Interviewer: A glutamate on a helical face of a bacterial zinc transporter hydrogen-bonds directly to the backbone of our antibody Fv. The target sequence is: MSHHDHDDHHHNDGHAHAHSHSHHHDHAPAEMSFPEKMIKLLDHWIKHNDEHAKTYKGWADQARQNHLGRAALLIEEAAAMNLAVNEKFEQARALVDKK

The starting antibody, numbered sequentially along each chain, is: VH: QVQLVQSGAEVKKPGSSVKVSCKASGYTSRKFRMHWVRQAPGQGLEWIGYINTRIDDVEYNQKFKDKATITADESTNTAYMELSSLRSEDTAVYYCARLLFLGSYWGQGTLVTVSS VL: DIQMTQSPSTLSASVGDRVTITCSASSSLFAIHWYQQKPGKAPKLLIYTTNNLESGVPARFSGSGSGTEFTLTISSLQPDDFATYYCHQAIYTPLTFGQGTKVEVK

How much of this is measured?

Designer: None, since the structures and outcomes are computed predictions, plausible but unverified. That glutamate is target Glu87, and heavy-chain CDR3 lies against it.

Interviewer: Take the starting design as the template and consider heavy-chain N52D with F101W. Asn52 hydrogen-bonds to target Asp50, while Phe101 rests on target Ala84 and bonds through its backbone to Glu87. Does this mutant raise, lower or preserve binding?

Designer: It lowers predicted binding, and no reliable pose emerges. An aspartate beside target Asp50 could repel it, but either substitution may be responsible.

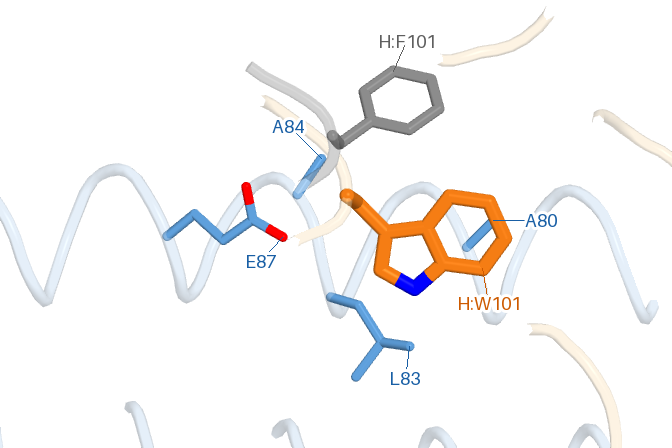
Heavy-chain F101W, with the old side chain gray, the new one orange, and target Ala80, Leu83, Ala84 and Glu87 blue. Here and below, any dashes link polar atoms that lie close in one sampled model; the description keeps to bonds found in a majority of the models.

Interviewer: Light-chain Ser28 only grazes target Glu77. Briefly, S28R and binding?

Designer: No effect is predicted. The arginine finds no lasting partner, so its charge probably goes unused.

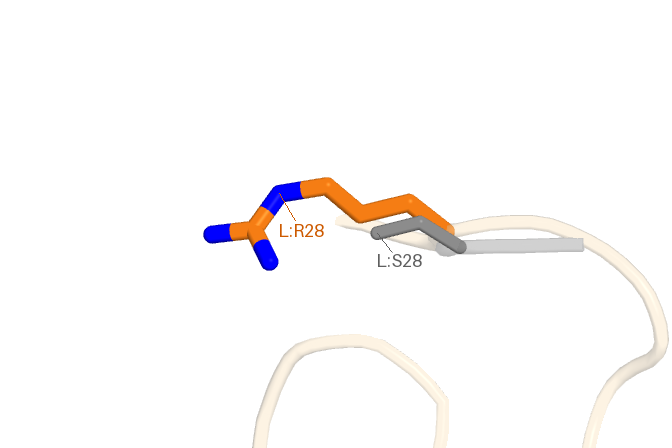
Light-chain S28R, with no target residue near enough to draw.

Interviewer: Light-chain Tyr92 lies against target Leu73, Glu76 and Glu77, hydrogen-bonding to Glu77 and the Leu73 backbone. What does Y92D do to complex formation?

Designer: It is predicted to leave it about the same. The aspartate sits near the like charges of target Asp61 and Glu76, and nearby packing shifts. The contacts don't explain why this is tolerated.

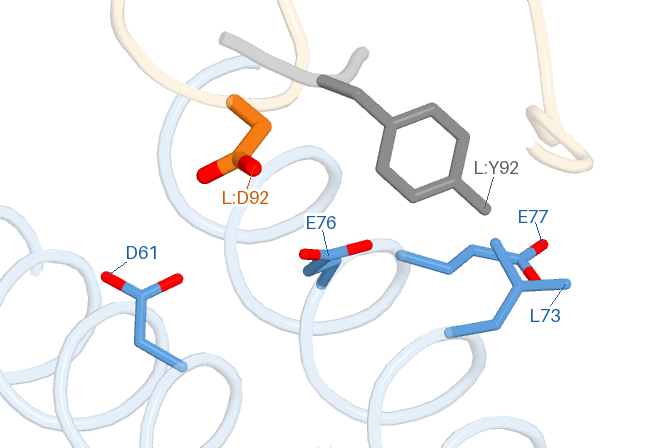
Light-chain Y92D beside target Asp61, Leu73, Glu76 and Glu77.

Interviewer: Return to heavy-chain Asn52 and Phe101, which meet target Asp50, Ala84 and Glu87. Tell me whether N52Y with F101W affects binding.

Designer: It seems to: predicted binding weakens, with no dependable pose. The larger rings may fit poorly, though I can't separate their effects.

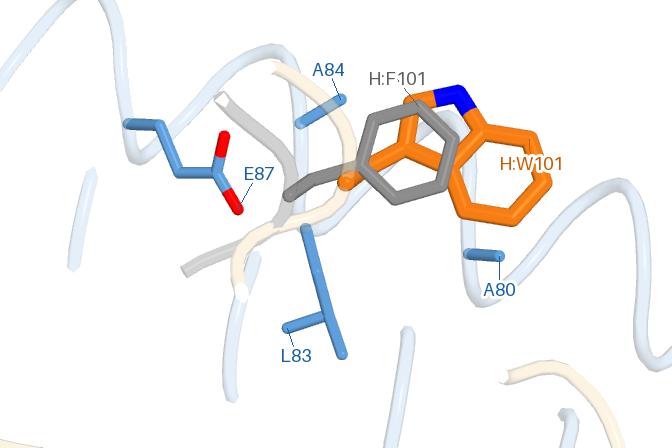
Heavy-chain F101W among target Ala80, Leu83, Ala84 and Glu87.

Interviewer: Gain, loss or no change from light-chain S28G, which removes the serine skimming target Glu77?

Designer: No change is expected. Glycine makes no stable contact either. With serine, arginine and glycine faring alike, this position looks peripheral.

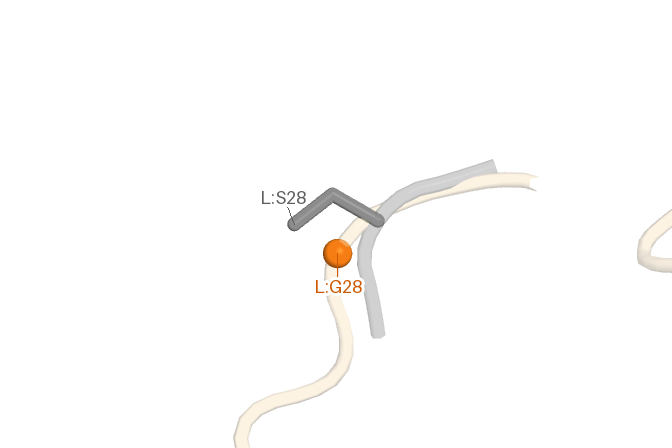
Light-chain S28G, with no target residue within drawing range.

Interviewer: Consider heavy-chain R33Y, where the arginine just brushes target Asp50. Does it raise, lower or preserve binding?

Designer: It preserves modelled binding. The tyrosine hydrogen-bonds to target Asp50 and leans on Leu83, so added contacts need not mean a better design. The template stays.

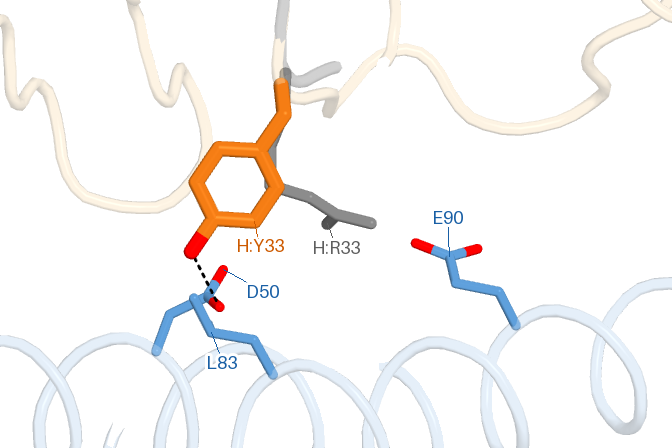
Heavy-chain R33Y with target Asp50, Leu83 and Glu90.

Interviewer: Heavy-chain Leu100 rests against target Glu87, and light-chain Thr50 has no regular partner on the target. Briefly, L100K with T50I, and binding?

Designer: A large predicted improvement, and this mutant becomes the template. Lys100 still lies along target Glu87 and adds a salt bridge to Glu90. Heavy-chain Phe101 now also packs against target Glu87, and the light-chain Thr93 backbone bonds to target Glu76.

Lysine plausibly suits this acidic patch because it offers a hydrocarbon stem with a positive tip. Ile50 makes no lasting target contact, but neither substitution appears alone, so the credit belongs to the pair.

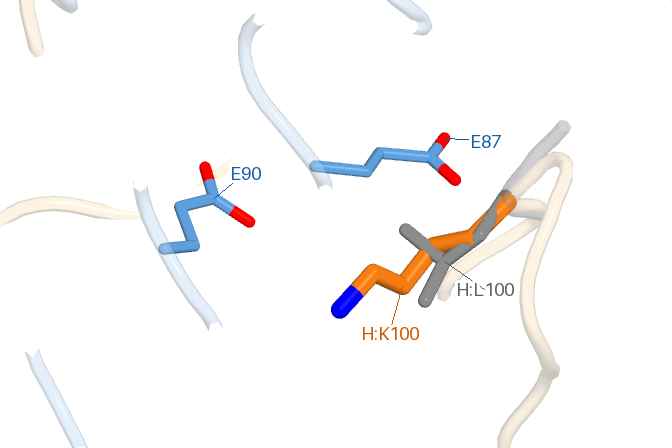
Heavy-chain L100K beside target Glu87 and Glu90.

Interviewer: Heavy-chain Glu59 forms a salt bridge with target Lys57, and heavy-chain Phe101 now covers target Ala80, Ala84 and Glu87. Predict the effect of E59I with F101W on complex formation.

Designer: It is predicted to be disfavoured. Ile59 hardly reaches target Lys57, and Trp101 loses target Ala80 and the backbone bond to Glu87. Heavy-chain Arg54 and Lys100 also lose their bridges to target Asp50 and Glu90. The lost charge pairing may explain the decline.

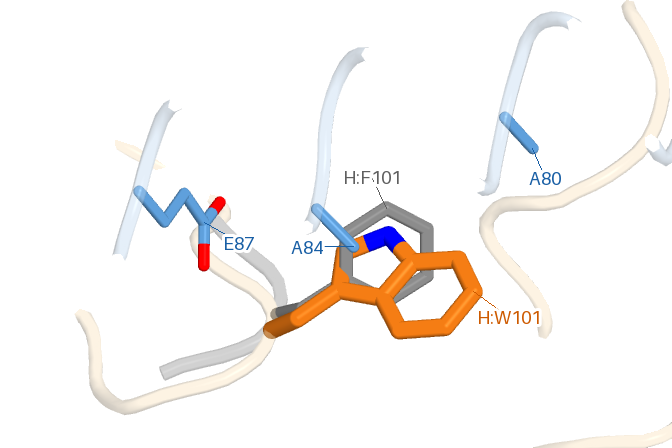
Heavy-chain F101W with target Ala80, Ala84 and Glu87.

Interviewer: Tell me whether heavy-chain R98L with light-chain I91L affects binding. In this template Arg98 has no persistent target contact, while Ile91 sits against target Glu77 and Ala80.

Designer: It seems to: computed binding weakens. Leu91 keeps only target Ala80, and the same heavy-chain Arg54 and Lys100 bridges disappear, despite new contacts elsewhere. That suggests the pair shifts how the antibody sits.

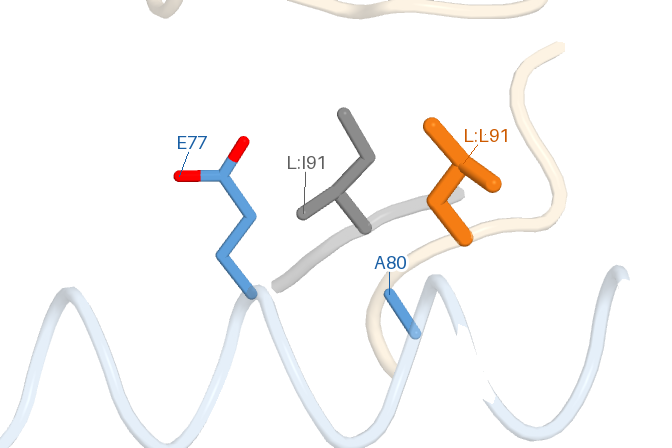
Light-chain I91L beside target Glu77 and Ala80.

Interviewer: Heavy-chain Asp57 pairs with target Lys54, and heavy-chain Lys100 meets target Glu87 and Glu90. Gain, loss or no change from D57E with K100P?

Designer: A large predicted loss, with no trustworthy pose. Proline removes a charge and may distort the loop, while the longer glutamate may misplace a salt bridge. Either could contribute.

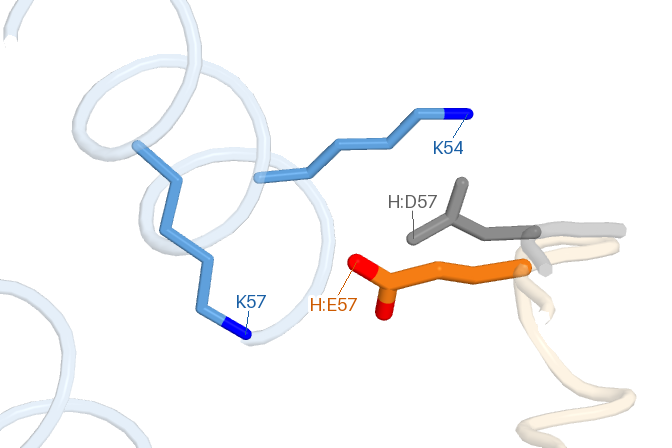
Heavy-chain D57E with target Lys54 and Lys57.

Interviewer: Consider light-chain T93R. The threonine hydrogen-bonds to target Glu76 through both side chain and backbone. Does binding rise, fall or hold?

Designer: It is predicted to rise, and T93R joins the template. Arginine keeps the backbone bond, bridges to target Asp61 and Glu76, and lies along target Lys57, bonding to its backbone. Its reach to those acids apparently outweighs both the nearby positive charge of target Arg64 and the loss of the bridge from heavy-chain Lys100 to target Glu90.

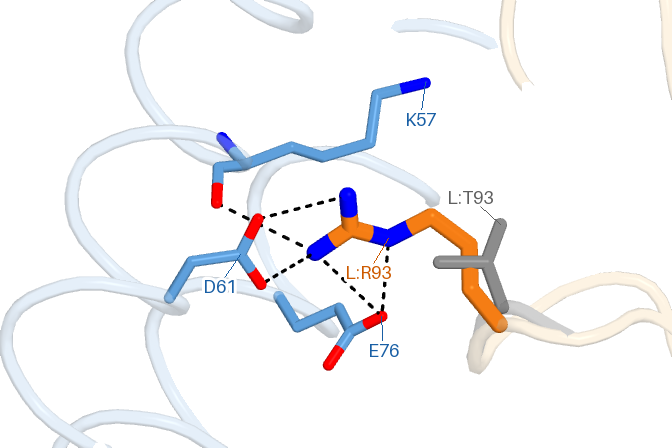
Light-chain T93R among target Lys57, Asp61 and Glu76.

Interviewer: In this template, heavy-chain Phe101 only skims target Glu87. Briefly, F101E and binding?

Designer: No effect is computed, although the glutamate lands near the like charge of target Glu90. Perhaps the ring has little packing to lose in this pose. The template keeps phenylalanine.

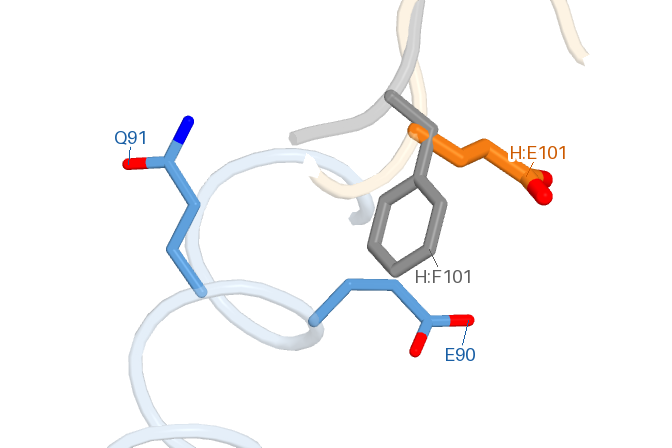
Heavy-chain F101E near target Glu90 and Gln91.

Interviewer: Heavy-chain Leu102 currently rests on target Gln91. What do you predict for complex formation with L102F?

Designer: It is predicted to be favoured, and this mutant becomes the template. Phe102 spreads over target Ala84, Glu87 and Lys88, with a backbone bond to Glu87. Heavy-chain Tyr50 also gains a hydrogen bond to target Lys57. The broad ring probably suits the surface formed by a small alanine and the stems of its charged neighbours.

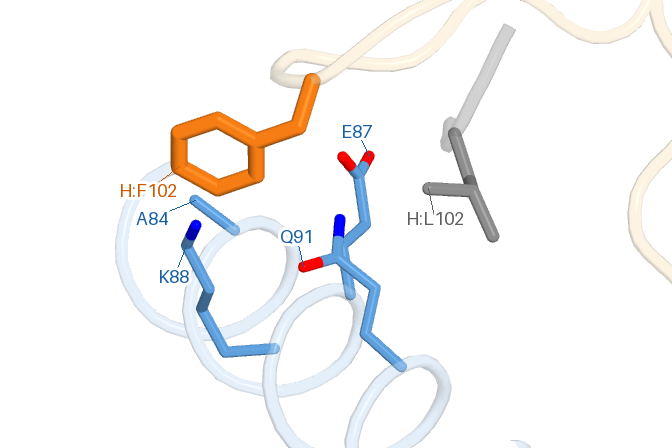
Heavy-chain L102F, with the old binder laid onto the new pose, beside target Ala84, Glu87, Lys88 and Gln91.

Interviewer: Light-chain Tyr92 still covers target Leu73, Glu76 and Glu77. Tell me whether Y92H affects binding.

Designer: It doesn't appear to in the predictions. Histidine keeps target Leu73 and hydrogen-bonds to Glu76, while light-chain Arg93 loses its hold on that glutamate but escapes target Arg64. These changes may cancel, and tyrosine stays.

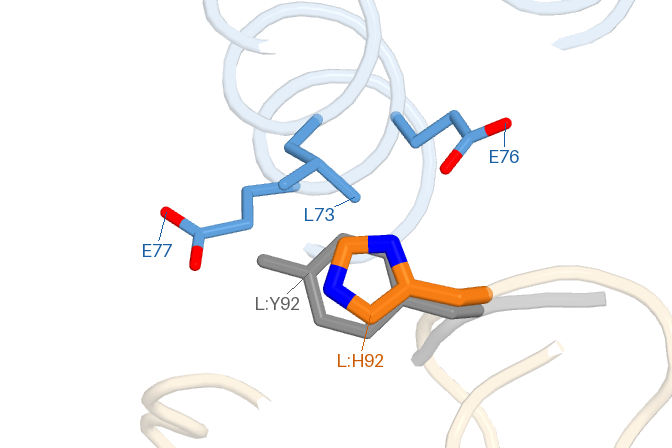
Light-chain Y92H with target Leu73, Glu76 and Glu77.

Interviewer: Heavy-chain Asn52 bonds to target Asp50, and light-chain Phe30 spans target Glu77, Ala80 and Met81. Gain, loss or no change from N52S with F30V?

Designer: A predicted loss. Ser52 scarcely reaches target Asp50, Val30 retains only target Glu77, and heavy-chain Phe101 loses some packing. Both replacements may be too short, though their shares are unknown.

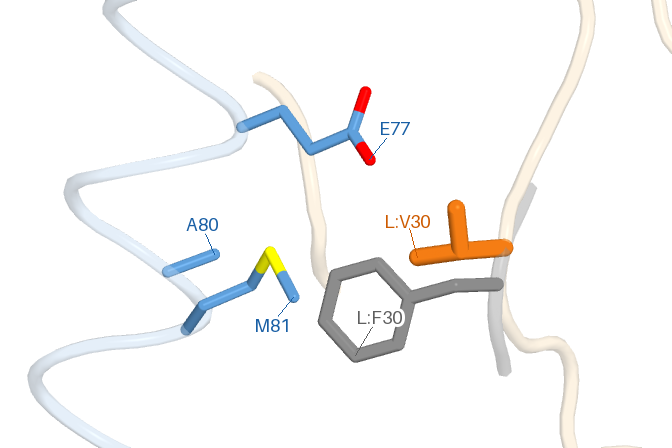
Light-chain F30V beside target Glu77, Ala80 and Met81.

Interviewer: Consider heavy-chain Y50W with light-chain F30H. Tyr50 bonds to target Lys57, and Phe30 covers that same patch around target Ala80. Is binding raised, lowered or preserved?

Designer: Predicted binding is lowered sharply. Trp50 gives up target Lys57 for packing against Leu83. His30 hydrogen-bonds to target Glu77 but leaves Ala80 and Met81. A bridge gained between heavy-chain Arg98 and target Glu90 seemingly can't compensate, though the contacts don't fully explain so large a drop.

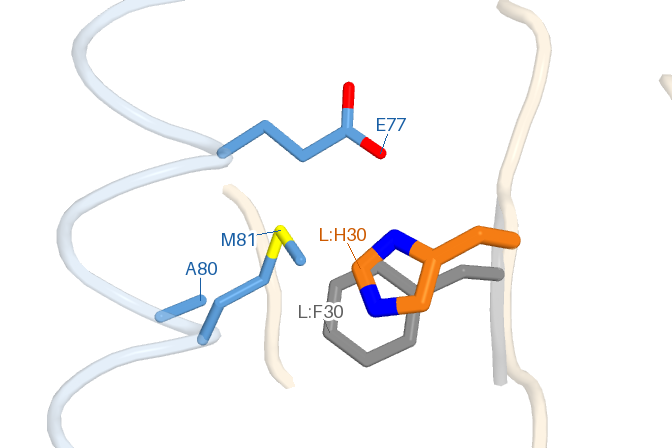
Light-chain F30H with target Glu77, Ala80 and Met81.

Interviewer: Which design comes out best overall?

Designer: The one carrying heavy-chain L100K and L102F with light-chain T50I and T93R. It is predicted to bind far better than the start, with a confidently modelled interface. Its sequence is: VH: QVQLVQSGAEVKKPGSSVKVSCKASGYTSRKFRMHWVRQAPGQGLEWIGYINTRIDDVEYNQKFKDKATITADESTNTAYMELSSLRSEDTAVYYCARLKFFGSYWGQGTLVTVSS VL: DIQMTQSPSTLSASVGDRVTITCSASSSLFAIHWYQQKPGKAPKLLIYTINNLESGVPARFSGSGSGTEFTLTISSLQPDDFATYYCHQAIYRPLTFGQGTKVEVK

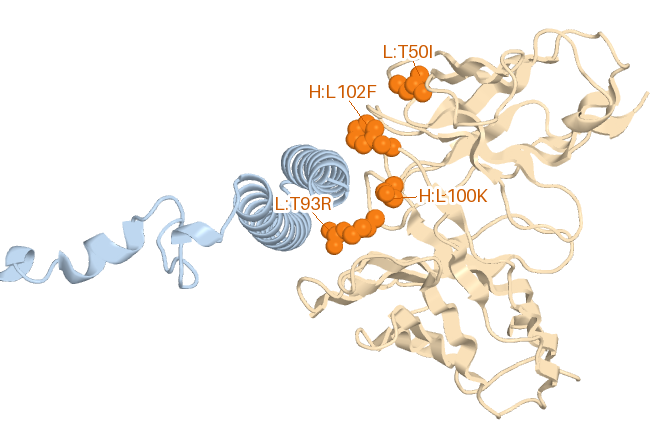
The whole final complex, with the target pale blue, the binder pale orange and the side chains that differ from the start as orange spheres.

Interviewer: So what does this target want from a binder?

Designer: The predictions favour long positive side chains by its acidic patches: arginine at light-chain 93 for target Asp61 and Glu76, and probably lysine at heavy-chain 100 along target Glu87. That lysine arrives together with light-chain Ile50, however, and its salt bridge doesn't persist.

They also favour phenylalanine at heavy-chain 102, over target Ala84 and Lys88, with the loop backbone bonded to Glu87. Paired substitutions suggest keeping light-chain Phe30 and Ile91 as nonpolar cover for target Ala80. They likewise support the heavy chain's polar contacts: Asn52 to target Asp50, Asp57 to target Lys54, and Tyr50 and Glu59 to target Lys57.

Light-chain positions 28 and 92 tolerate the changes tried. The predictions discourage proline at heavy-chain 100, tryptophan at heavy-chain 50 or 101, replacing heavy-chain Asn52 and shrinking light-chain Phe30, although each of those warnings rests on mutants with a second substitution.